Recognition of a strand edge and a helix on thioredoxin-1

An exposed β-strand offers backbone groups that pair well only at the right distance and angle, while a helix offers side chains that must be met by shape and polarity. The site considered here, on thioredoxin-1 from Inbricusvirus inbricus, asks an antibody Fv to do both at once. The structures and binding outcomes that follow are all computed, with no affinity measurement to back them.

The target sequence, possibly one domain of the protein: MTREEFDNAVAVGPKLMVRFTASWCGPCKVYGPVFDEVLDKHPEVNTLVIDADSNKELCASLGVRGLPTTMRFENGALYSTKVGSLTAGQLETILAG

The starting Fv: VH: EVQLQQSGAELVRPGALVKLSCKASGFTYTRYYVHWVKQRPEQGLEWIGWILHGAGAYIYDPRFRGKASITADTSSNTAYLQLSSLTSEDAAVYYCATFNLFDPTSKDYWGQGTTLTVSA VL: DIQMTQSPSSLFASLGGKVTITCKASQDIRNRLAWFQHKPGKGPRLLIHYASILQPGIPSRFSGSGSGRDYSFSISNLEPEDIATYYCLQNYPPQTFGGGTKLEIK

In silico complex, binder last:
């Protein structure tokens, strides 16, 4: 995914949660199911999942250095970035803010 | 010549799981978007989601999150749509397609469609 | 989700005539709109990208216009091969289709 493709994907729309992950990332494997379960309760929120190993240039341009990383967007505006595995409660807090 | 060959028609029971396939041939690109689209006669076309084949990015329509799982096998140029906990609402024709919605010069290619029937 | 309201749901028109189909978005989509043709027994076909850009090989009698929330699609000099259902698609993830317009020609 190029930076231009990413910028177009987040530029307009409702709340969007972006999750950066990798197959070698142990914490990502535990976090992924938690993320999916929480987001299934929020049909108004869109999700984009990006594999960091396949998207190294994109990650570099976005400043994504650690995994997992979660970003919240709304109408092209970045509202928060959180590095590391999040609990269901932390995800709900990000979704509410 | 670019072709998307979809797997054959499926007849399944409610509550079951099915995995539909879409094999691409004739491509010279190393990465491309694969989209899945649902068609019911009264409902028109519904976008399920896409995966960026060869580059590990994907998104779903929220209405299909938990219902649909889109995966890809890069070595065989095959994308998959898995549907779980099937109900009569899932009975439809399912299309796979390739195009880059972020590139106005992108050419679209479509599979022939796969009919899914869910019998009580 | 960005909702797409497509009108009309069906059309009857004469050969050689002109038809216009509209789509209205629930918010500004900045020309990120495509038009598709769908014939029975075949996969859909992309006709127009970015509201107004014709795909290669698509006849110039197909056209698109609009901006913001309001978009139009027209077919002039109608031919029998134009019998199909037409859909708009907004292309911000998650993409959403309009309800479709079934075109019949007499």

Numbering is sequential along each chain. Antibody residues are marked HC (heavy chain) or LC (light chain), and unmarked residues belong to the target. In the starting model, CDR-H2 runs alongside the target strand, with backbone hydrogen bonds from HC Y58 to V49 and from HC G56 to D51. On the helix, HC R31, HC Y33 and HC N100 converge on E5, while HC F102 and the light chain cover the stretch from N8 to V12. This design is the first baseline, and each mutant is built from and compared with the baseline of the moment.

HC Y58R with LC D28M gives a large predicted loss. HC Y58 lays its ring against V49 besides pairing with its backbone, whereas LC D28 in CDR-L1 only grazes V12. The mutant cannot be placed reliably on the target, so its contacts are unknown. Trading an aromatic ring for a flexible cation is the likelier cause, though the substitutions are not tested apart.

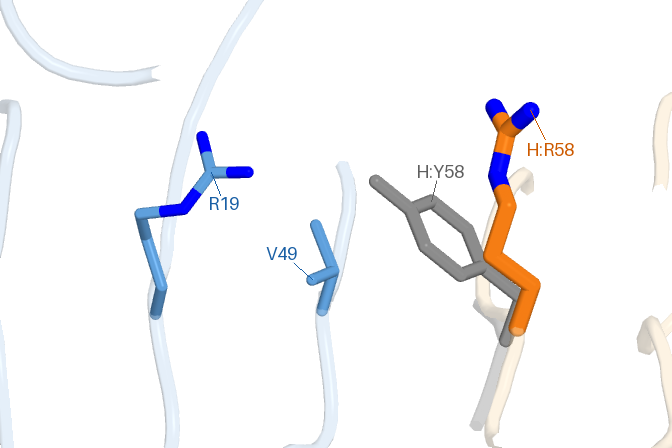
HC Y58R overlaid on the baseline pose near R19 and V49, with the old side chain gray, the new one orange and target residues blue. Here and below, any dashes link polar atoms that lie close in one sampled model; the description keeps to bonds found in a majority of the models.

HC A57S is expected to be a much weaker binder. The alanine methyl rests against I50, between the two residues that pair with the strand, and with serine no dependable complex emerges. A hydroxyl here probably gives up water without finding a new partner.

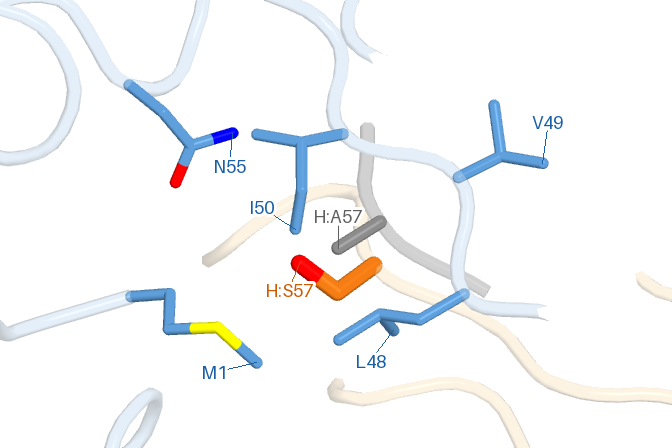
HC A57S with M1, L48, V49, I50 and N55.

With HC A57T and LC R30G, predicted binding is greatly reduced. The originals touch I50 and V12, respectively, and the mutant's position is uncertain. Threonine brings both a hydroxyl and a branch to the strand, although glycine in CDR-L1 may share the blame.

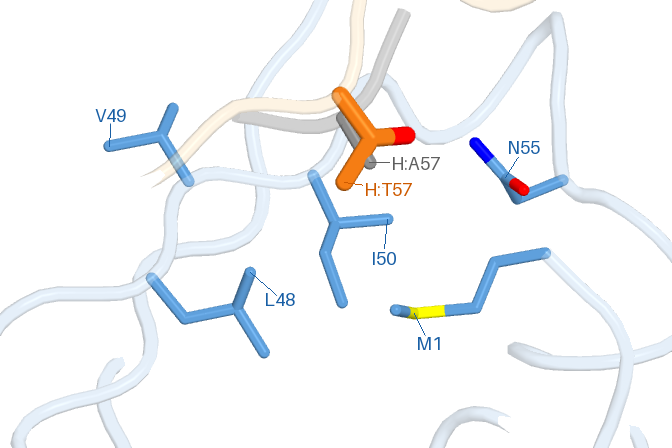
HC A57T overlaid on the baseline pose near M1, I50 and N55.

HC R31Y/G56E with LC Y92F leaves predicted binding essentially unchanged. The CDR-H1 salt bridge to E5 disappears, and LC F92 keeps V12 but lets go of A11. HC E56 preserves the backbone pairing with D51 and adds backbone hydrogen bonds to S54 and N55, at the price of bringing its carboxylate near that of D51. HC A55 loses its bond to N55 and settles against S54. Gains and losses may cancel, and the baseline stays.

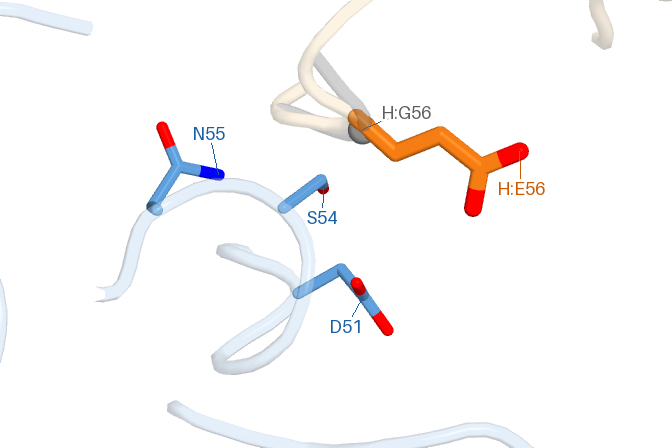
HC G56E with D51, S54 and N55.

HC A57V is predicted to be strongly deleterious. Valine might seem a natural partner for I50, yet the alanine contact gives way to no credible binding geometry. Since this side chain is nonpolar, the result suggests that space is also limiting.

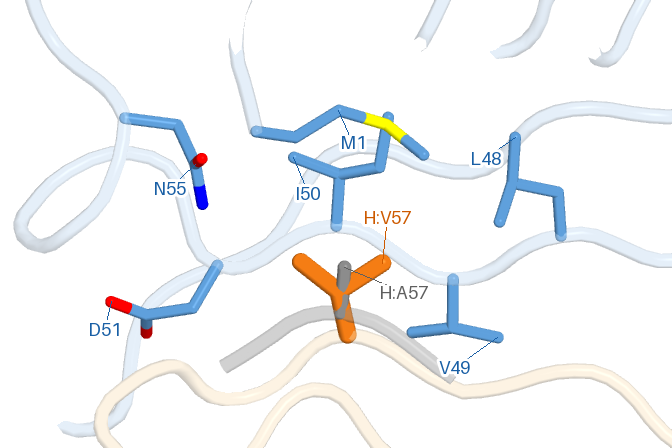
HC A57V overlaid on the baseline pose beside L48, V49, I50 and D51.

A large predicted loss follows HC Y33Q/F102Q with LC R30K. HC Y33 touches and hydrogen bonds to E5, HC F102 in CDR-H3 spans E5, N8 and A9, and LC R30 meets V12. No trustworthy complex is obtained. Removing two aromatic rings from the helix face plausibly matters more than exchanging one cation for another.

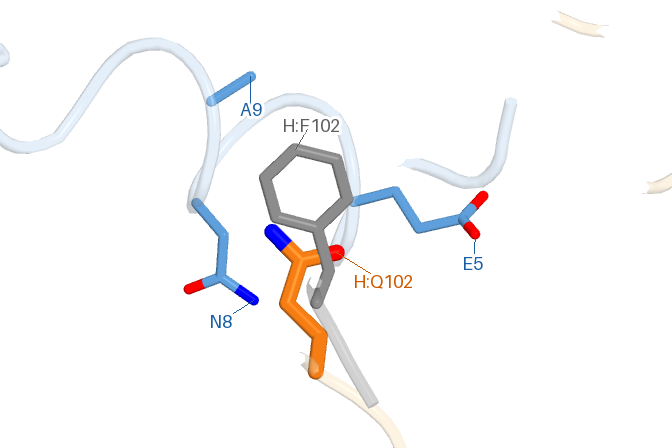
HC F102Q overlaid on the baseline pose by E5, N8 and A9.

HC R31T/Y58M with LC Y92Q is expected to bind far more weakly. The substitutions remove the salt bridge to E5, the ring on V49 and the ring over A11 and V12, and the binding mode becomes indeterminate. The salt bridge has already been lost once without net predicted harm, which points tentatively to the tyrosines.

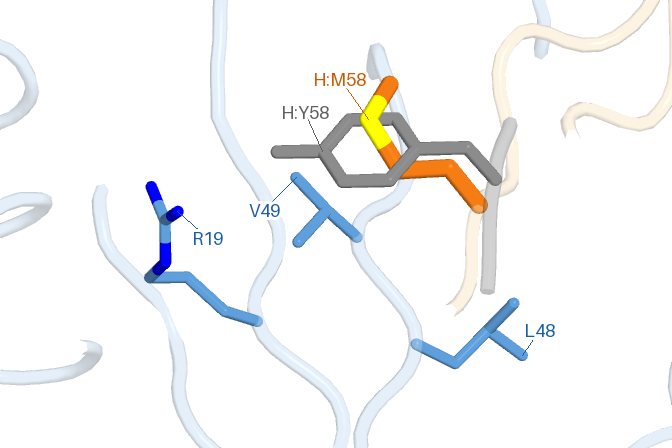
HC Y58M with R19, L48 and V49.

LC P93L produces a large predicted gain. Leucine keeps the contact that proline makes with A9 and adds a backbone hydrogen bond to N46, while HC R65 loses its nonpolar contact with L39. Proline has no amide hydrogen and restricts the backbone, so replacing it may free CDR-L3 to engage the strand. This mutant becomes the baseline.

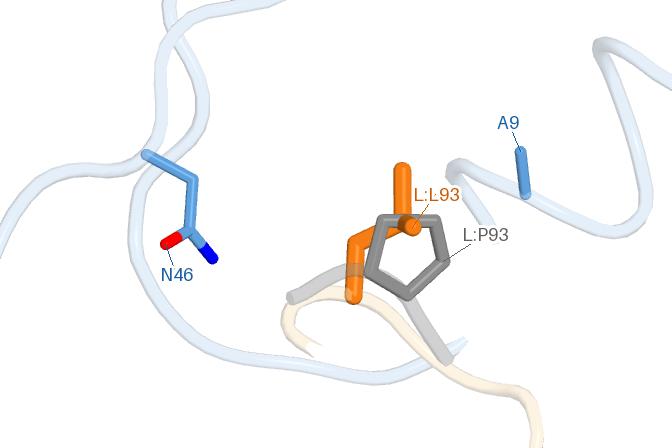
LC P93L with A9 and N46.

For HC G56S/Y58E with LC L93N, predicted binding is sharply reduced. Both strand-pairing residues change, along with the leucine against A9, and no convincing complex results. Each backbone could in principle still form its bonds, so the exchange of ring and leucine for polar groups is a reasonable suspect.

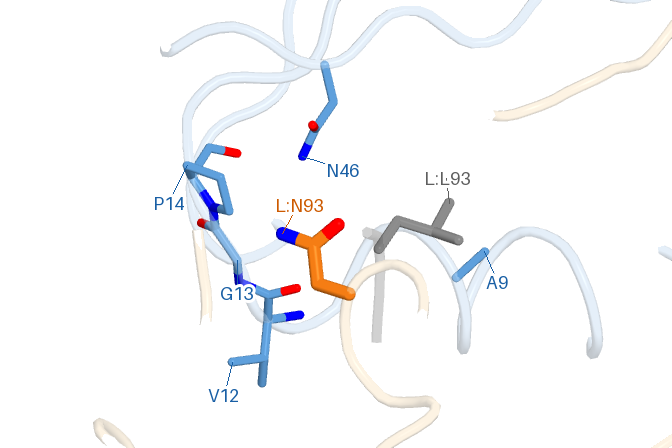
LC L93N overlaid on the baseline pose among A9, V12, G13, P14 and N46.

HC G54S/Y58Q with LC Y92F is predicted to be highly deleterious. HC G54 only brushes S54, HC Y58 covers V49 and LC Y92 lies against V12; the mutant's contacts cannot be assigned. LC Y92F appeared earlier in a neutral mutant, so suspicion falls on CDR-H2.

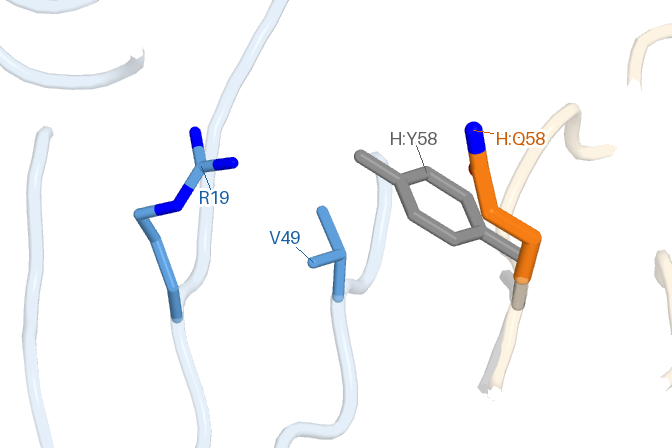
HC Y58Q overlaid on the baseline pose near R19 and V49.

HC A57W brings a large predicted loss. With an indole replacing the methyl beside I50, the Fv finds no reliable placement. Serine, threonine, valine and tryptophan all exceed alanine in size, consistent with a tight space where added bulk pushes the paired backbones apart.

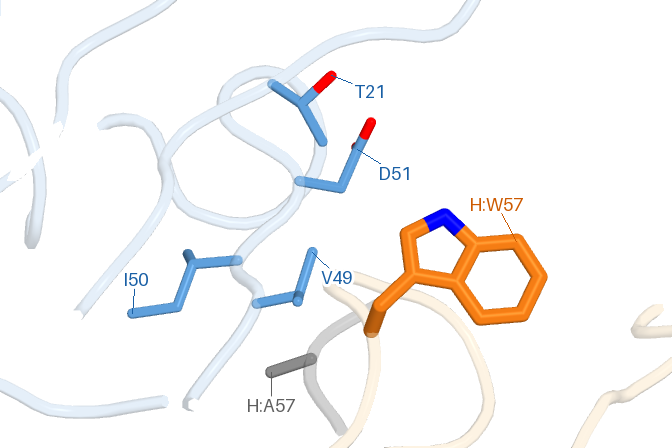
HC A57W overlaid on the baseline pose with T21, V49, I50 and D51.

HC A55M/Y58I with LC R30P is expected to be a far weaker binder. In the baseline, the HC A55 backbone bonds to N55, HC Y58 covers V49 and LC R30 makes only glancing contact with A11 and V12. The mutant has no well-defined complex. Isoleucine may be a poor substitute for a flat ring, but methionine or proline could also distort its loop.

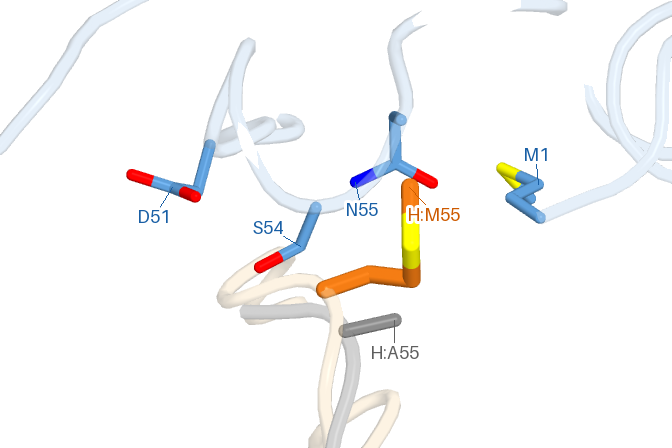
HC A55M overlaid on the baseline pose near M1, D51, S54 and N55.

LC L93I reduces predicted binding. Isoleucine retains both the A9 contact and the backbone bond to N46, so the contacts do not explain the difference. Branching next to the backbone may suit this loop less well.

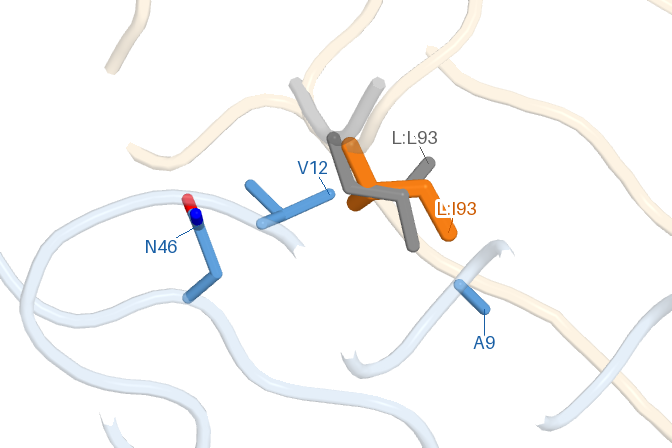
LC L93I with A9, V12 and N46.

With LC R30N/Y92M/Q95M, predicted binding is greatly improved. LC M92 keeps V12 and reaches P14, while neither LC N30 nor LC M95 holds a lasting target contact. The heavy chain adjusts too: HC F102 gains V12, HC A57 gains M1 and HC R65 regains L39, while HC Y33 leaves E5 and HC W50 leaves M1. A better nonpolar fit around V12 is a plausible explanation, though no substitution can be credited alone. All three enter the baseline.

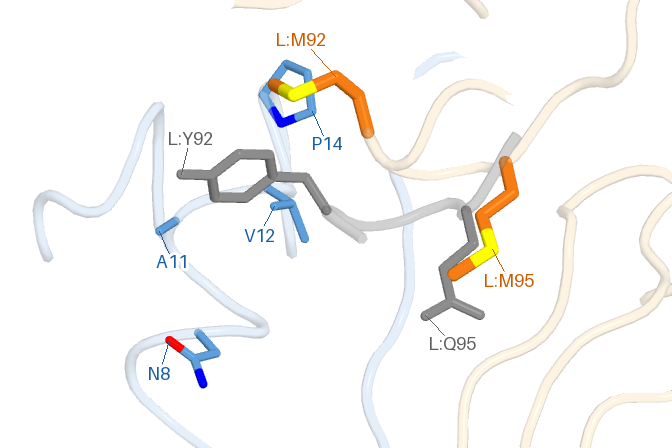
LC Y92M/Q95M with N8, A11, V12 and P14.

HC Y29F/A55G is predicted to be beneficial. HC position 29 in CDR-H1 makes no persistent target contact before or after. HC G55 barely reaches D51, and the backbone bond to N55 passes to HC G56. HC H53 now touches M1 and hydrogen bonds to E5, while the HC R31 salt bridge is lost. Glycine may let CDR-H2 settle differently, but an indirect effect of the phenylalanine is not excluded. Both are kept.

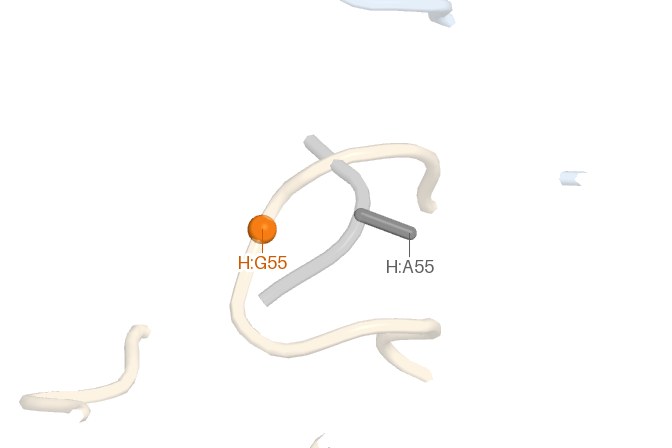
HC A55G, with the previous binder overlaid on the new pose and no target residue near enough to draw.

The best design overall thus carries HC Y29F/A55G and LC R30N/Y92M/P93L/Q95M. Its interface is modelled with confidence, and it is expected to be a much stronger binder than the starting Fv.

The final Fv: VH: EVQLQQSGAELVRPGALVKLSCKASGFTFTRYYVHWVKQRPEQGLEWIGWILHGGGAYIYDPRFRGKASITADTSSNTAYLQLSSLTSEDAAVYYCATFNLFDPTSKDYWGQGTTLTVSA VL: DIQMTQSPSSLFASLGGKVTITCKASQDINNRLAWFQHKPGKGPRLLIHYASILQPGIPSRFSGSGSGRDYSFSISNLEPEDIATYYCLQNMLPMTFGGGTKLEIK

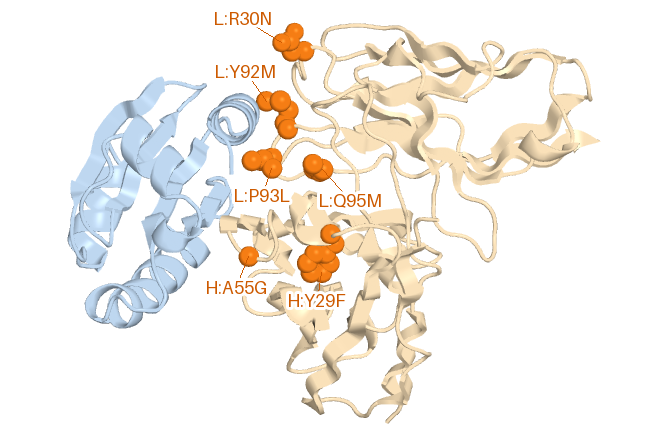
The final complex, with the target pale blue, the binder pale orange and side chains that differ from the start as orange spheres.

Along the strand, the predictions favor backbone pairing from HC G56 to D51 and from HC Y58 to V49, with HC I59 against T47 and L48. HC position 57, which ends up against M1, is best left as alanine, since every larger replacement tried is disfavored. Tyrosine is the safest choice at HC position 58, although its replacements all come with other substitutions. Nearby, the framework residue HC R65 supplies a cation for D40 and hydrogen bonds to L39 and T47.

On the helix, the predictions favor nonpolar cover for V12 from HC F102, LC M92 and LC L93. Leucine is preferred to proline or isoleucine at LC position 93, where the final backbone bonds to V12 and N46. E5 can be met by a hydrogen bond from HC H53 without a salt bridge. The changes to avoid are added bulk at HC position 57 and, less certainly, polar replacements for the rings and leucine that cover the target's nonpolar patches.